# Questions for an Antibody on the DnaA C-Terminal Domain

Picture the surface that the binder covers. Helices present arginines and glutamates, with small alanines and a few greasy side chains between them, and a proline-rich loop runs along one edge. What should an antibody place against such a mixture?

The target is the C-terminal domain of the chromosomal replication initiator protein DnaA from Methylobacterium; DnaA starts bacterial chromosome replication by binding origin DNA. The binder is an antibody Fv. Its heavy-chain residues carry the prefix H: and its light-chain residues L:, numbered sequentially along each chain rather than by an antibody scheme. Both the structures and the binding verdicts here are computed, not measured in a laboratory.

Target sequence: MLRQGTPPREFADEQAMRAHYRALQARLWAPRKVVPRPEALRTRALAEAQREREEREAEVRRQAELEAIAEMDALVFQVLDPEQLARELKRIITRVAEAFGFTYADVVGDRRTAAIMRARWAAIAAVREAHPDWSLPRLGRAFGGRDHTTMLHAIRKMERVGVPQPPMREAAE

Starting binder sequence: VH: EVKLLESGPGLVQPSQTLSLTCTVSGFSLTNYPVSWVRQPPGKGLEWIAAINANGRTSYNSALKSRLSINRDTSKSQVFLKMNSLQTEDTAIYFCTRSFGDLGLQYWGPGTMVTVSS VL: DIQMTQSPPSLSASLGDKVTITCQASQDITDYLAWYQQKPGKAPRQLIRYADSLVLGTPSRFSGSGSGRDFSFSISNVASEDIASYYCLQNKRLYTFGAGTKLEIK

The two are predicted to dock like this:
């Protein structure tokens, strides 16, 4: 399903790769200073030249951001087999659902009872822990194609009040 | 960024009590279980204790009579005590974080504890 | 309690070999089994969970299989960076490690 991207740059480890991207983005985001000009020189031509330079710099930043996103996506897809990933996701979600007394279909489905919502939020937390690099839209696709704002709401809720715990089964063997 | 860091006395004498601290950052102890795992020099890994998100504790049955695990969630710290130390308790002690059935995912670097007279 | 019997305790392999390590559980653990790699002086690293699912960053030459009581872990095309000790871990009830397998390259 997902295409293998171009070969990634050679890095010693994932931490080195992320440090490279952070340094690259910080360098590209540095503000550019404009040398002061005498006040007697306020021509349309100078203003137009400054606007063109600023637009070119903004376009370079946009392209660098898109390139960094594409490099990260290609690295992720190189290490994961899509079929194996689908099996893993179903295992995670099914296991959490069963701990709350529900099925996989209940959790990814449309019902919104309080009991199912607790299971759904716990499953969202579990999938996010298994794949901490995923975007909110990607996370939502694992849960019936839910929108990223639904994922964000669930995550914010759990940050405030904690991840729902299944009833009593934690204490038993 | 999830981090765990163990601290302890390094050298202790037999019959004394071991006290270890795991200081965590990047997550809340109220959401994630933390375990202790030890490894004697040149030997394998042994899980010894855990405290889960709701504060319930679990222990390796062979060691349970000598172990106590507690936490202070406001300080992001997990504590392990082991009584009646013997030379066989010499090991590197790791703290590690889990979540559900994903297993032990994040590990501290470990702290060496030597039990010797 | 659930015991894990891991074999062999050590392996010597040549570069490019395929090696296989096994774990047997004392009772049915379905697929609640993970595999860990530990290089000397380092903390363990999870390679595989659910018996056969590769964790992010695990090279594809590593594989796992099994369900129930009998589990296998294989490295195809062994490389020098694979020198390590390998452990299975059951997480059906609490946690139990296998005794470990030390892999050396000849």
């Amino acid at each position: 399903m997902l295409r293998q991207g171009t070969p990634p740059r050679e890095f010693a480890d994932e931490q080195a790769m992320r440090a490279h991207y952070r340094a690259l983005q910080a360098r590209l985001w540095a503000p550019r200073k404009v040398v002061p000009r005498p006040e007697a020189l306020r021509t349309r031509a100078l203003a137009e030249a400054q606007r063109e330079r600023e637009e070119r710099e903004a376009e370079v930043r946009r392209q660098a951001e898109l390139e960094a996103i594409a490099e990260m996506d290609a690295l992720v897809f190189q290490v994961l087999d899509p079929e194996q990933l689908a099996r893993e996701l179903k295992r995670i979600i099914t296991r959490v659902a069963e701990a709350f007394g529900f099925t996989y279909a209940d959790v990814v489905g449309d019902r919104r009872t309080a009991a199912i919502m607790r299971a759904r939020w716990a499953a969202i937390a579990a999938v996010r822990e298994a794949h901490p690099d995923w975007s909110l839209p990607r996370l939502g696709r694992a849960f019936g194609g839910r929108d990223h704002t639904t994922m964000l709401h669930a995550i914010r809720k759990m940050e405030r009040v904690g991840v729902p715990q299944p009833p009593m089964r934690e204490a038993a063997e | 960024e999830v981090k765990l860091l163990e601290s302890g006395p390094g050298l202790v004498q037999p019959s004394q009590t071991l006290s270890l601290t795991c200081t965590v950052s990047g997550f809340s102890l109220t959401n994630y279980p933390v375990s202790w795992v030890r490894q004697p020099p040149g030997k394998g890994l042994e899980w010894i204790a855990a405290i889960n998100a709701n504060g319930r504790t679990s222990y390796n049955s062979a060691l349970k009579s000598r172990l106590s695990i507690n936490r202070d969630t406001s300080k992001s710290q997990v504590f392990l005590k082991m009584n009646s130390l013997q030379t066989e308790d010499t090991a590197i002690y790791f703290c590690t974080r889990s979540f559900g059935d994903l297993g032990l995912q994040y590990w501290g670097p470990g702290t060496m504890v030597t039990v010797s007279s | 309690d659930i015991q894990m019997t891991q074999s062999p305790p050590s392996l010597s392999a040549s570069l490019g070999d395929k090696v296989t390590i096994t774990c047997q559980a004392s009772q049915d653990i379905t697929d609640y089994l993970a595999w860990y790699q530990q290089k000397p002086g380092k903390a363990p690293r999870q390679l595989i969970r659910y018996a056969d699912s590769l964790v992010l960053g695990t090279p594809s030459r590593f594989s796992g299989s099994g369900s129930g009581r009998d589990f296998s872990f294989s490295i195809s095309n062994v490389a020098s960076e694979d020198i390590a000790s390998y452990y299975c871990l059951q997480n059906k009830r609490l946690y139990t490690f296998g005794a470990g397998t030390k892999l050396e390259i000849k």

The starting design is the first "current lead". Each trial changes the lead of the moment, and a change is kept only if predicted binding improves.

## Trial 1: H:L102P + L:D31V

Does H:L102P + L:D31V bring about stronger binding than the current lead's? In the lead, H:L102 packs against the target's I92, E129 and A130, while L:D31 forms salt bridges with its R91 and R95.

No, predicted binding weakens greatly, and the lead stays. The model finds no reliable placement for either new residue. Valine carries no charge to offer the arginines, which may be part of the trouble, but the pair cannot be separated.

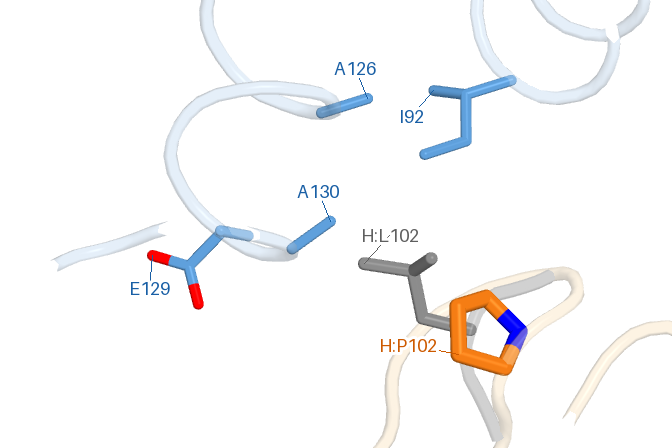
H:L102P laid onto the earlier design's pose, near target I92, A126, E129 and A130; old side chain gray, new one orange, target residues blue. Dashes in these pictures mark polar contacts in a single prediction; the text goes by what most predictions agree on, which may be fewer bonds.

## Trial 2: H:G100F + H:D101T

In what direction, if any, would H:G100F + H:D101T move binding? H:G100 has no steady contact with the target, and H:D101 forms a salt bridge with R95.

Upward, by prediction, and this design becomes the current lead. H:F100 now packs against the target's V96, F100, A122 and V163, while H:T101 merely packs on R95. The pose shifts too, and some contacts of H:Y32 and L:R49 disappear. A large aromatic among nonpolar neighbors probably outweighs the lost salt bridge.

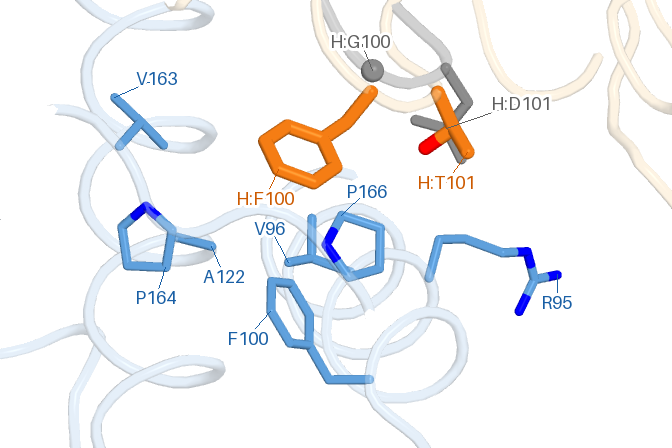
H:G100F and H:D101T near target R95, V96, F100, A122, V163, P164 and P166.

## Trial 3: H:N31K + H:L102N

Say whether H:N31K + H:L102N raises predicted binding. H:N31 packs on the target's G162 and V163 and hydrogen-bonds to the backbone of V163. H:L102 still sits against I92, E129 and A130.

It doesn't; it lowers it sharply, so the lead is unchanged. Neither replacement settles into a dependable position. Polar asparagine is likely a poor substitute for leucine beside I92 and A130, though lysine's share of the loss stays unknown.

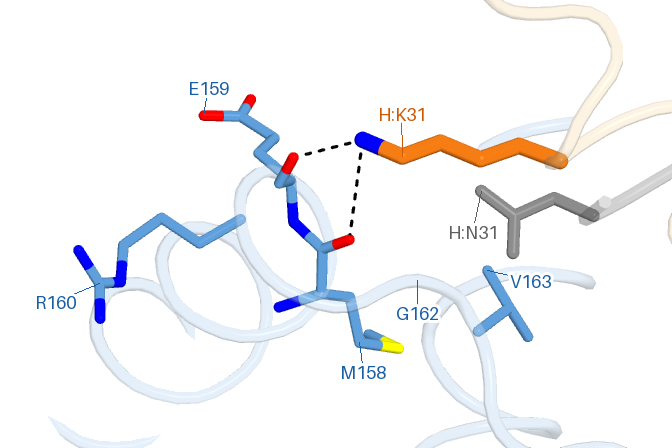
H:N31K near target M158, E159, R160, G162 and V163.

## Trial 4: L:Y50Q + L:L56D

How would binding shift if the binder took on L:Y50Q + L:L56D? L:Y50 packs on the target's E88, R91 and I92, and its backbone hydrogen-bonds to R91. L:L56 only grazes A130 and D133.

It would probably not shift, so the lead remains. L:Q50 keeps the backbone bond and packs on R91 alone; L:D56 packs on and hydrogen-bonds to H131. The new polar contact may offset the lost packing.

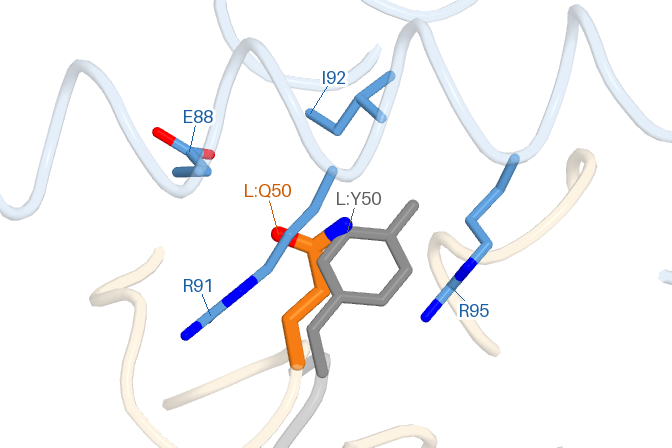
L:Y50Q near target E88, R91, I92 and R95.

## Trial 5: L:D31S + L:Y50S

Does L:D31S + L:Y50S bring about stronger binding than the lead's? L:D31 holds R91 and R95 through salt bridges, and L:Y50 has the contacts just described.

No, binding is predicted to weaken, and the lead stands. L:S31 packs on R91, and L:S50 keeps only its backbone bond to R91. Serine has no charge, so the loss of both salt bridges is a plausible cause; the smaller side chain at 50 may add to it.

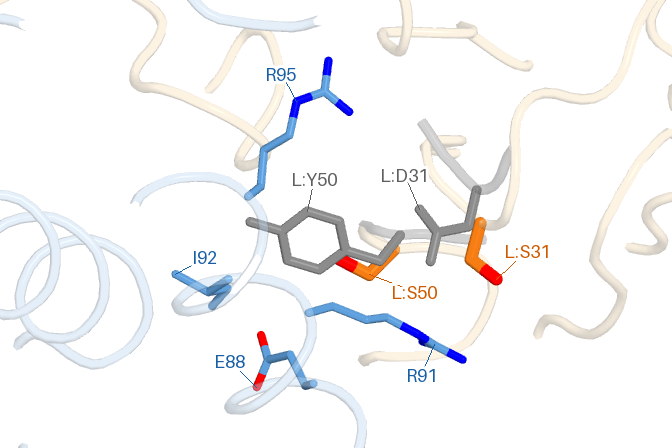
L:D31S and L:Y50S near target E88, R91, I92 and R95.

## Trial 6: H:Y32D + H:L102A

In what direction would H:Y32D + H:L102A move binding? H:Y32 hydrogen-bonds to the target's E129, and H:L102 packs on I92, E129 and A130.

Downward, and far, according to the model; the lead is kept. No trustworthy arrangement emerges for either residue. Aspartate would bring a negative charge towards a glutamate, and alanine offers less greasy surface than leucine. Either could hurt.

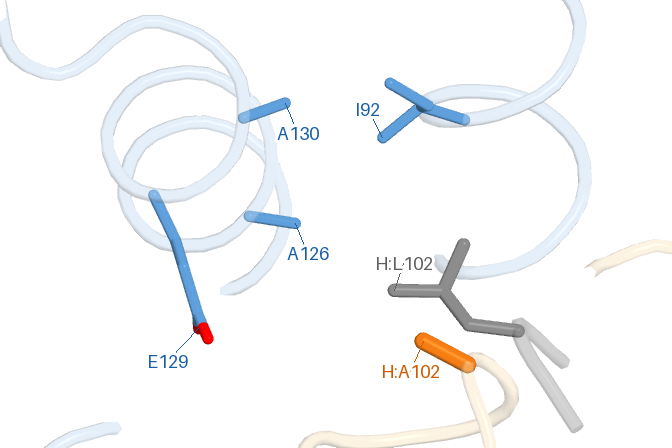
H:L102A near target I92, A126, E129 and A130.

## Trial 7: H:F100R + H:Y106H

Say whether H:F100R + H:Y106H raises predicted binding. H:F100 packs among the target's V96, F100, A122 and V163, while H:Y106 makes only slight contact with E129.

It doesn't; the predicted drop is large, and the lead holds. The new side chains cannot be placed with confidence. Arginine's charge probably suits that nonpolar pocket badly, but H:Y106H is not tested separately.

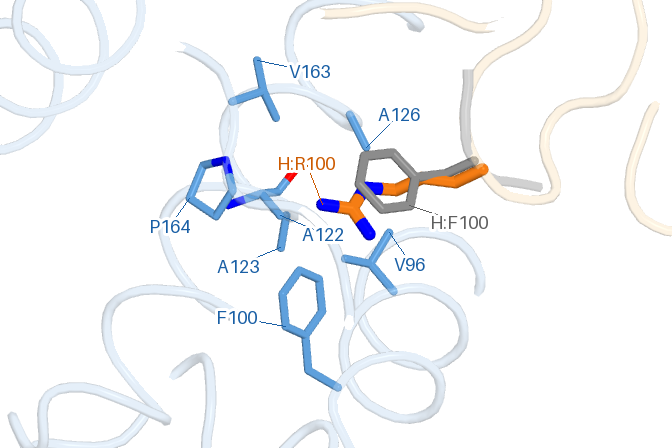
H:F100R laid onto the earlier design's pose, near target V96, F100, A122, A123, A126, V163 and P164.

## Trial 8: H:F100L + H:L102A

How would binding shift with H:F100L + H:L102A, two smaller greasy residues at the positions of H:F100 and H:L102, whose contacts we have just met?

It would likely weaken, by a wide margin, so the lead survives. H:L100 reaches only V96 and A122, and H:A102 has no steady contact. Both positions lose nonpolar surface, which fits the result without dividing the blame.

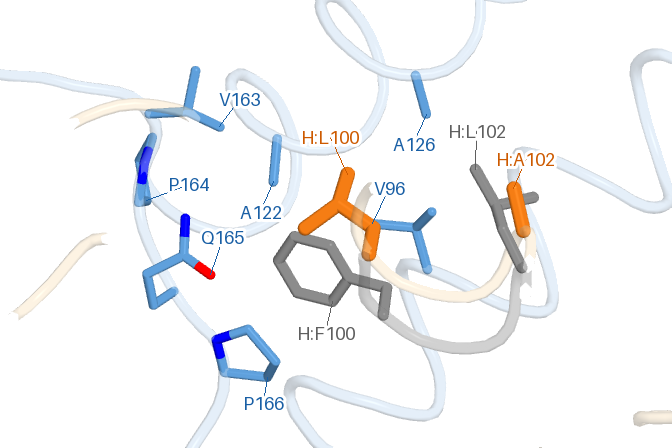
H:F100L and H:L102A near target V96, A122, A126, V163, P164, Q165 and P166.

## Trial 9: L:Y50S + L:D52Y

Does L:Y50S + L:D52Y bring about stronger binding? L:Y50 packs on E88, R91 and I92, with its backbone bonded to R91, and L:D52 forms a salt bridge with R91.

No, weaker binding is predicted, and the lead is retained. L:S50 hydrogen-bonds to R95, while L:Y52 packs on and hydrogen-bonds to R91. Tyrosine touches the arginine but cannot match aspartate's charge, a likely part of the loss.

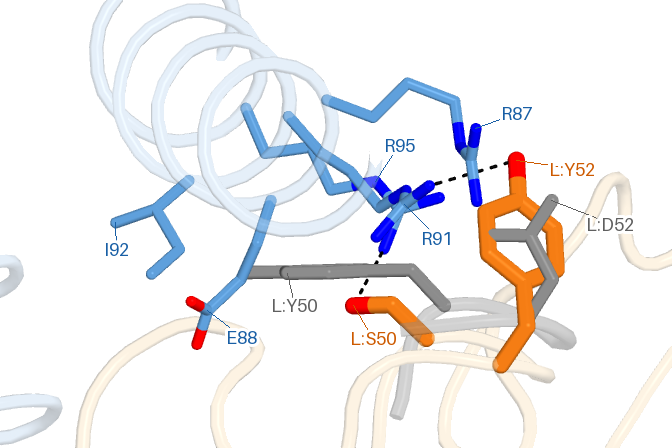
L:Y50S and L:D52Y near target R87, E88, R91, I92 and R95.

## Trial 10: H:T30A + L:Y32R

In what direction, if any, would H:T30A + L:Y32R move binding? H:T30 brushes the target's Q165; L:Y32 packs on and hydrogen-bonds to R95.

No direction; the prediction stays put, and so does the lead. H:A30 has no steady contact, whereas L:R32 forms a salt bridge with E173. That pairing of opposite charges may compensate for what is lost at R95.

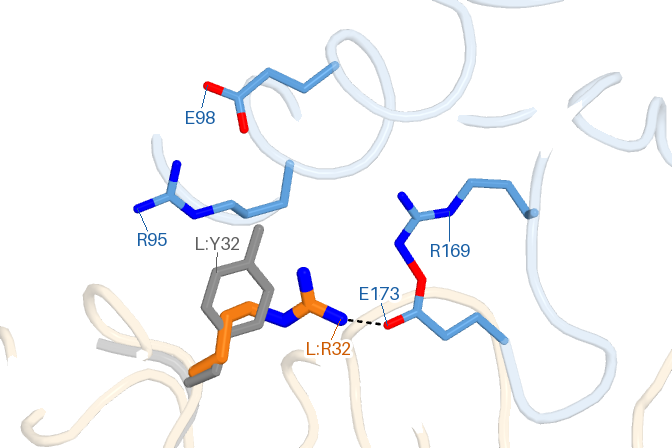
L:Y32R near target R95, E98, R169 and E173.

## Trial 11: H:F99W + L:D52G

Say whether H:F99W + L:D52G raises predicted binding. H:F99 packs on the target's A125, A126, E129 and V163, and L:D52 pairs with R91.

It doesn't; it lowers it severely, leaving the lead in place. Neither position is modelled reliably. Tryptophan may be too bulky there, and glycine has no side chain to pair with arginine; the trial cannot say which matters more.

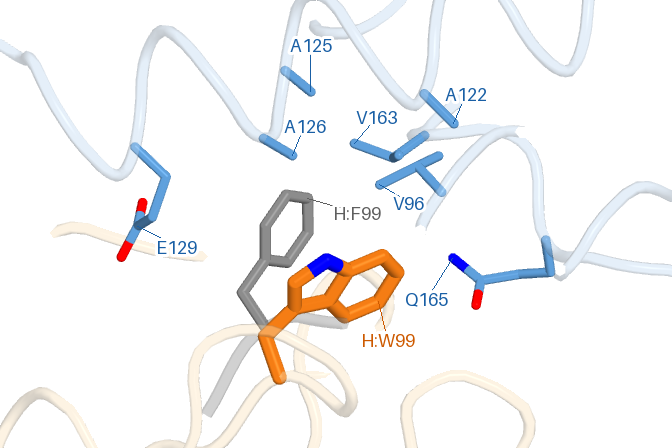
H:F99W laid onto the earlier design's pose, near target V96, A122, A125, A126, E129, V163 and Q165.

## Trial 12: H:R97K + L:R49S

How would binding shift with H:R97K + L:R49S? H:R97 forms a salt bridge with the target's E129, and L:R49 forms one with E88.

It would likely weaken greatly, so the lead continues. The model gives no firm position for either replacement. Lysine keeps the positive charge but serine does not, so losing the partner of E88 is one plausible cause.

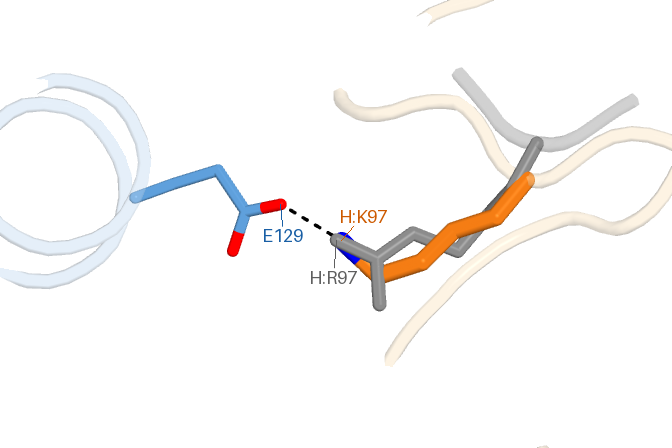
H:R97K near target E129.

## Trial 13: H:R56K + L:L56M

Does H:R56K + L:L56M bring about stronger binding? H:R56 packs on the target's M168, and L:L56 lightly touches A130 and D133.

No; predicted binding matches the lead, which stays. H:K56 hydrogen-bonds to the backbone of R169, and L:M56 packs on D133. Both are modest exchanges of similar side chains, which may be why little moves.

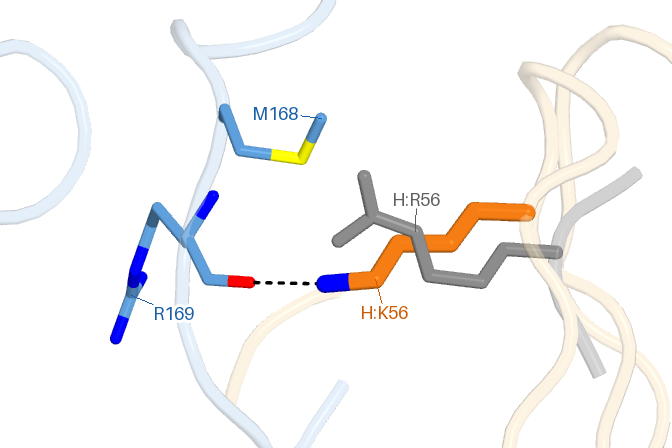
H:R56K near target M168 and R169.

## Trial 14: H:P33E + H:L102F

In what direction would H:P33E + H:L102F move binding? H:P33 has no steady contact with the target, and H:L102 packs on I92, E129 and A130.

Upward, the model expects, and this design becomes the current lead. H:E33 still touches nothing steadily, while H:F102 packs on I92, A126, E129 and A130. The larger aromatic surface is a likely contributor, though H:P33E is never tested alone.

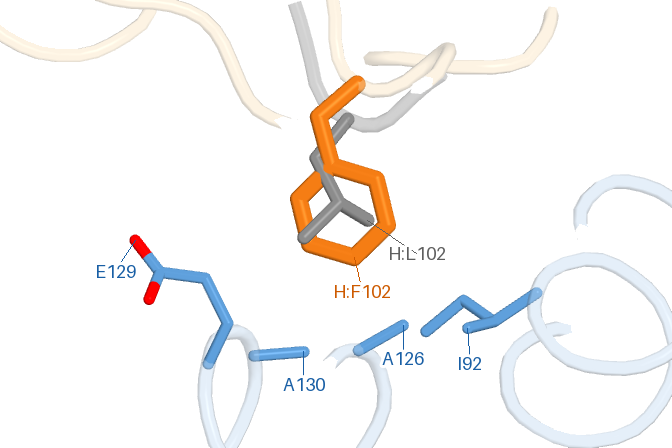
H:L102F near target I92, A126, E129 and A130.

## Trial 15: H:R56L + H:F100N

Say whether H:R56L + H:F100N raises predicted binding. H:R56 packs on M168; H:F100 now packs on the target's V96, F100, A122, V163 and P166.

It doesn't; it lowers it, and the lead is not replaced. H:L56 still packs on M168, but H:N100 keeps only V96. A small polar side chain probably fills a nonpolar pocket poorly.

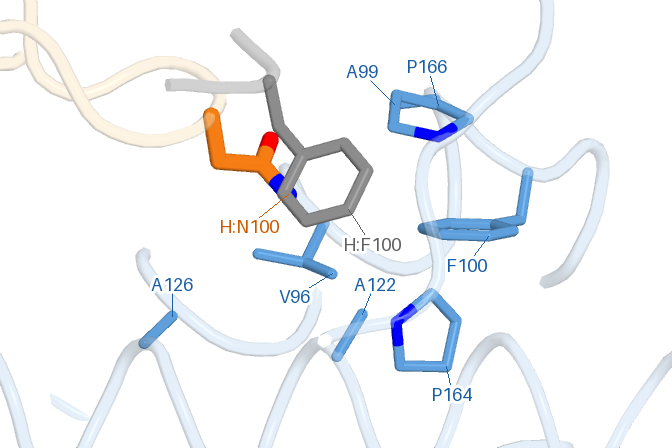
H:F100N near target V96, A99, F100, A122, A126, P164 and P166.

## Trial 16: H:R56Y + L:Y50H

How would binding shift with H:R56Y + L:Y50H? H:R56 packs on M168. L:Y50 packs on R91, I92 and R95, and its backbone bonds to R91.

It would probably not shift, so the lead persists. H:Y56 has no steady contact, while L:H50 keeps the backbone bond and packs on R91. That bond does not depend on the side chain, which may help explain the tolerance.

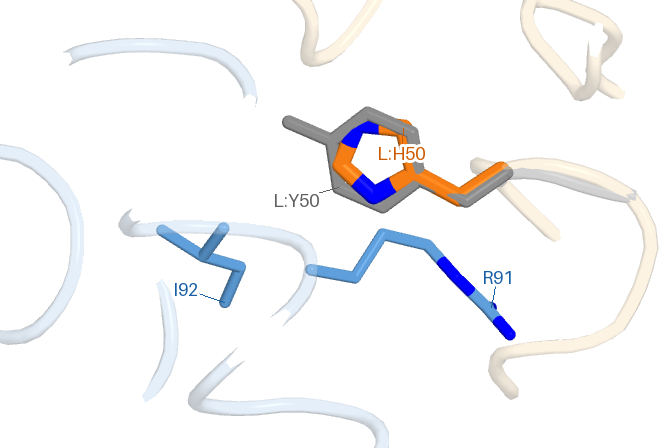
L:Y50H near target R91 and I92, with the old binder laid onto the new pose.

## Trial 17: H:F99N + H:F102Y

Does H:F99N + H:F102Y bring about stronger binding? H:F99 packs on A125, A126, E129 and V163, and H:F102 on I92, A126, E129 and A130.

No, binding is predicted to weaken greatly, and the lead stays. H:N99 and H:Y102 both hydrogen-bond to E129, but contacts with the surrounding nonpolar residues vanish. H:F100 also leaves the target's F100, A122 and V163. Polar bonds to E129 probably don't repay that loss.

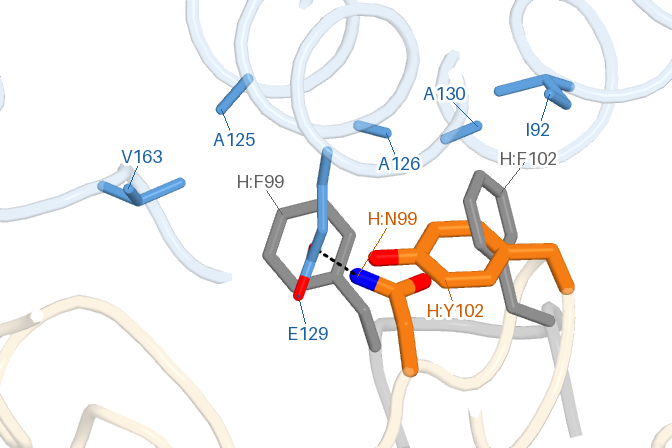
H:F99N and H:F102Y near target I92, A125, A126, E129, A130 and V163.

## The Design That Remains

The overall best is the design from trial 14, carrying H:P33E, H:G100F, H:D101T and H:L102F. Its predicted binding is far stronger than the starting design's.

Final binder sequence: VH: EVKLLESGPGLVQPSQTLSLTCTVSGFSLTNYEVSWVRQPPGKGLEWIAAINANGRTSYNSALKSRLSINRDTSKSQVFLKMNSLQTEDTAIYFCTRSFFTFGLQYWGPGTMVTVSS VL: DIQMTQSPPSLSASLGDKVTITCQASQDITDYLAWYQQKPGKAPRQLIRYADSLVLGTPSRFSGSGSGRDFSFSISNVASEDIASYYCLQNKRLYTFGAGTKLEIK

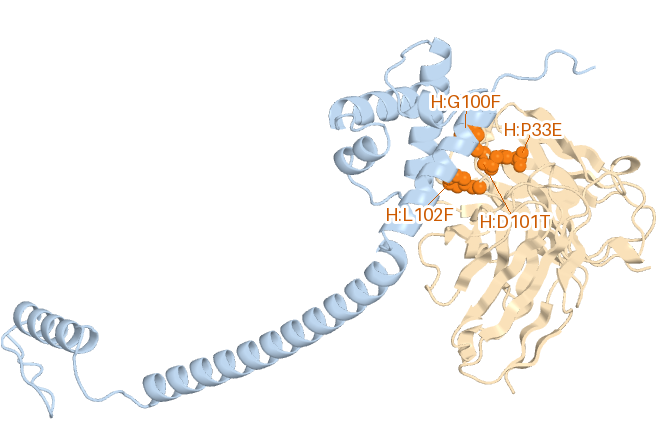
The whole final complex, target pale blue and binder pale orange, with side chains that differ from the start shown as orange spheres.

## What This Target Wants from a Binder

The predictions favor a greasy, aromatic heavy-chain center. Phenylalanine suits H:100, where leucine, asparagine and arginine all appear in weaker designs, and it also looks best at H:102. H:F99 is worth keeping: tryptophan and asparagine both come with large losses, though always beside another change.

Around that center, the predictions favor charges that answer the target's own. Acids at L:31 and L:52 face arginines, and arginines at H:97 and L:49 face glutamates. Every design that alters one of these is predicted to be weaker, but each carries a second change, so the individual shares remain uncertain. The same caution applies to keeping H:N31 and H:Y32, which meet V163 and E129.

The edges look more forgiving. L:50 accepts glutamine or histidine, perhaps because its backbone holds R91; serine appears only in weaker designs that also lose an acid. H:56, L:32 and L:56 tolerate several side chains. What the predictions advise against is polar or shrunken side chains in the greasy center, and giving up charges that pair with the target's.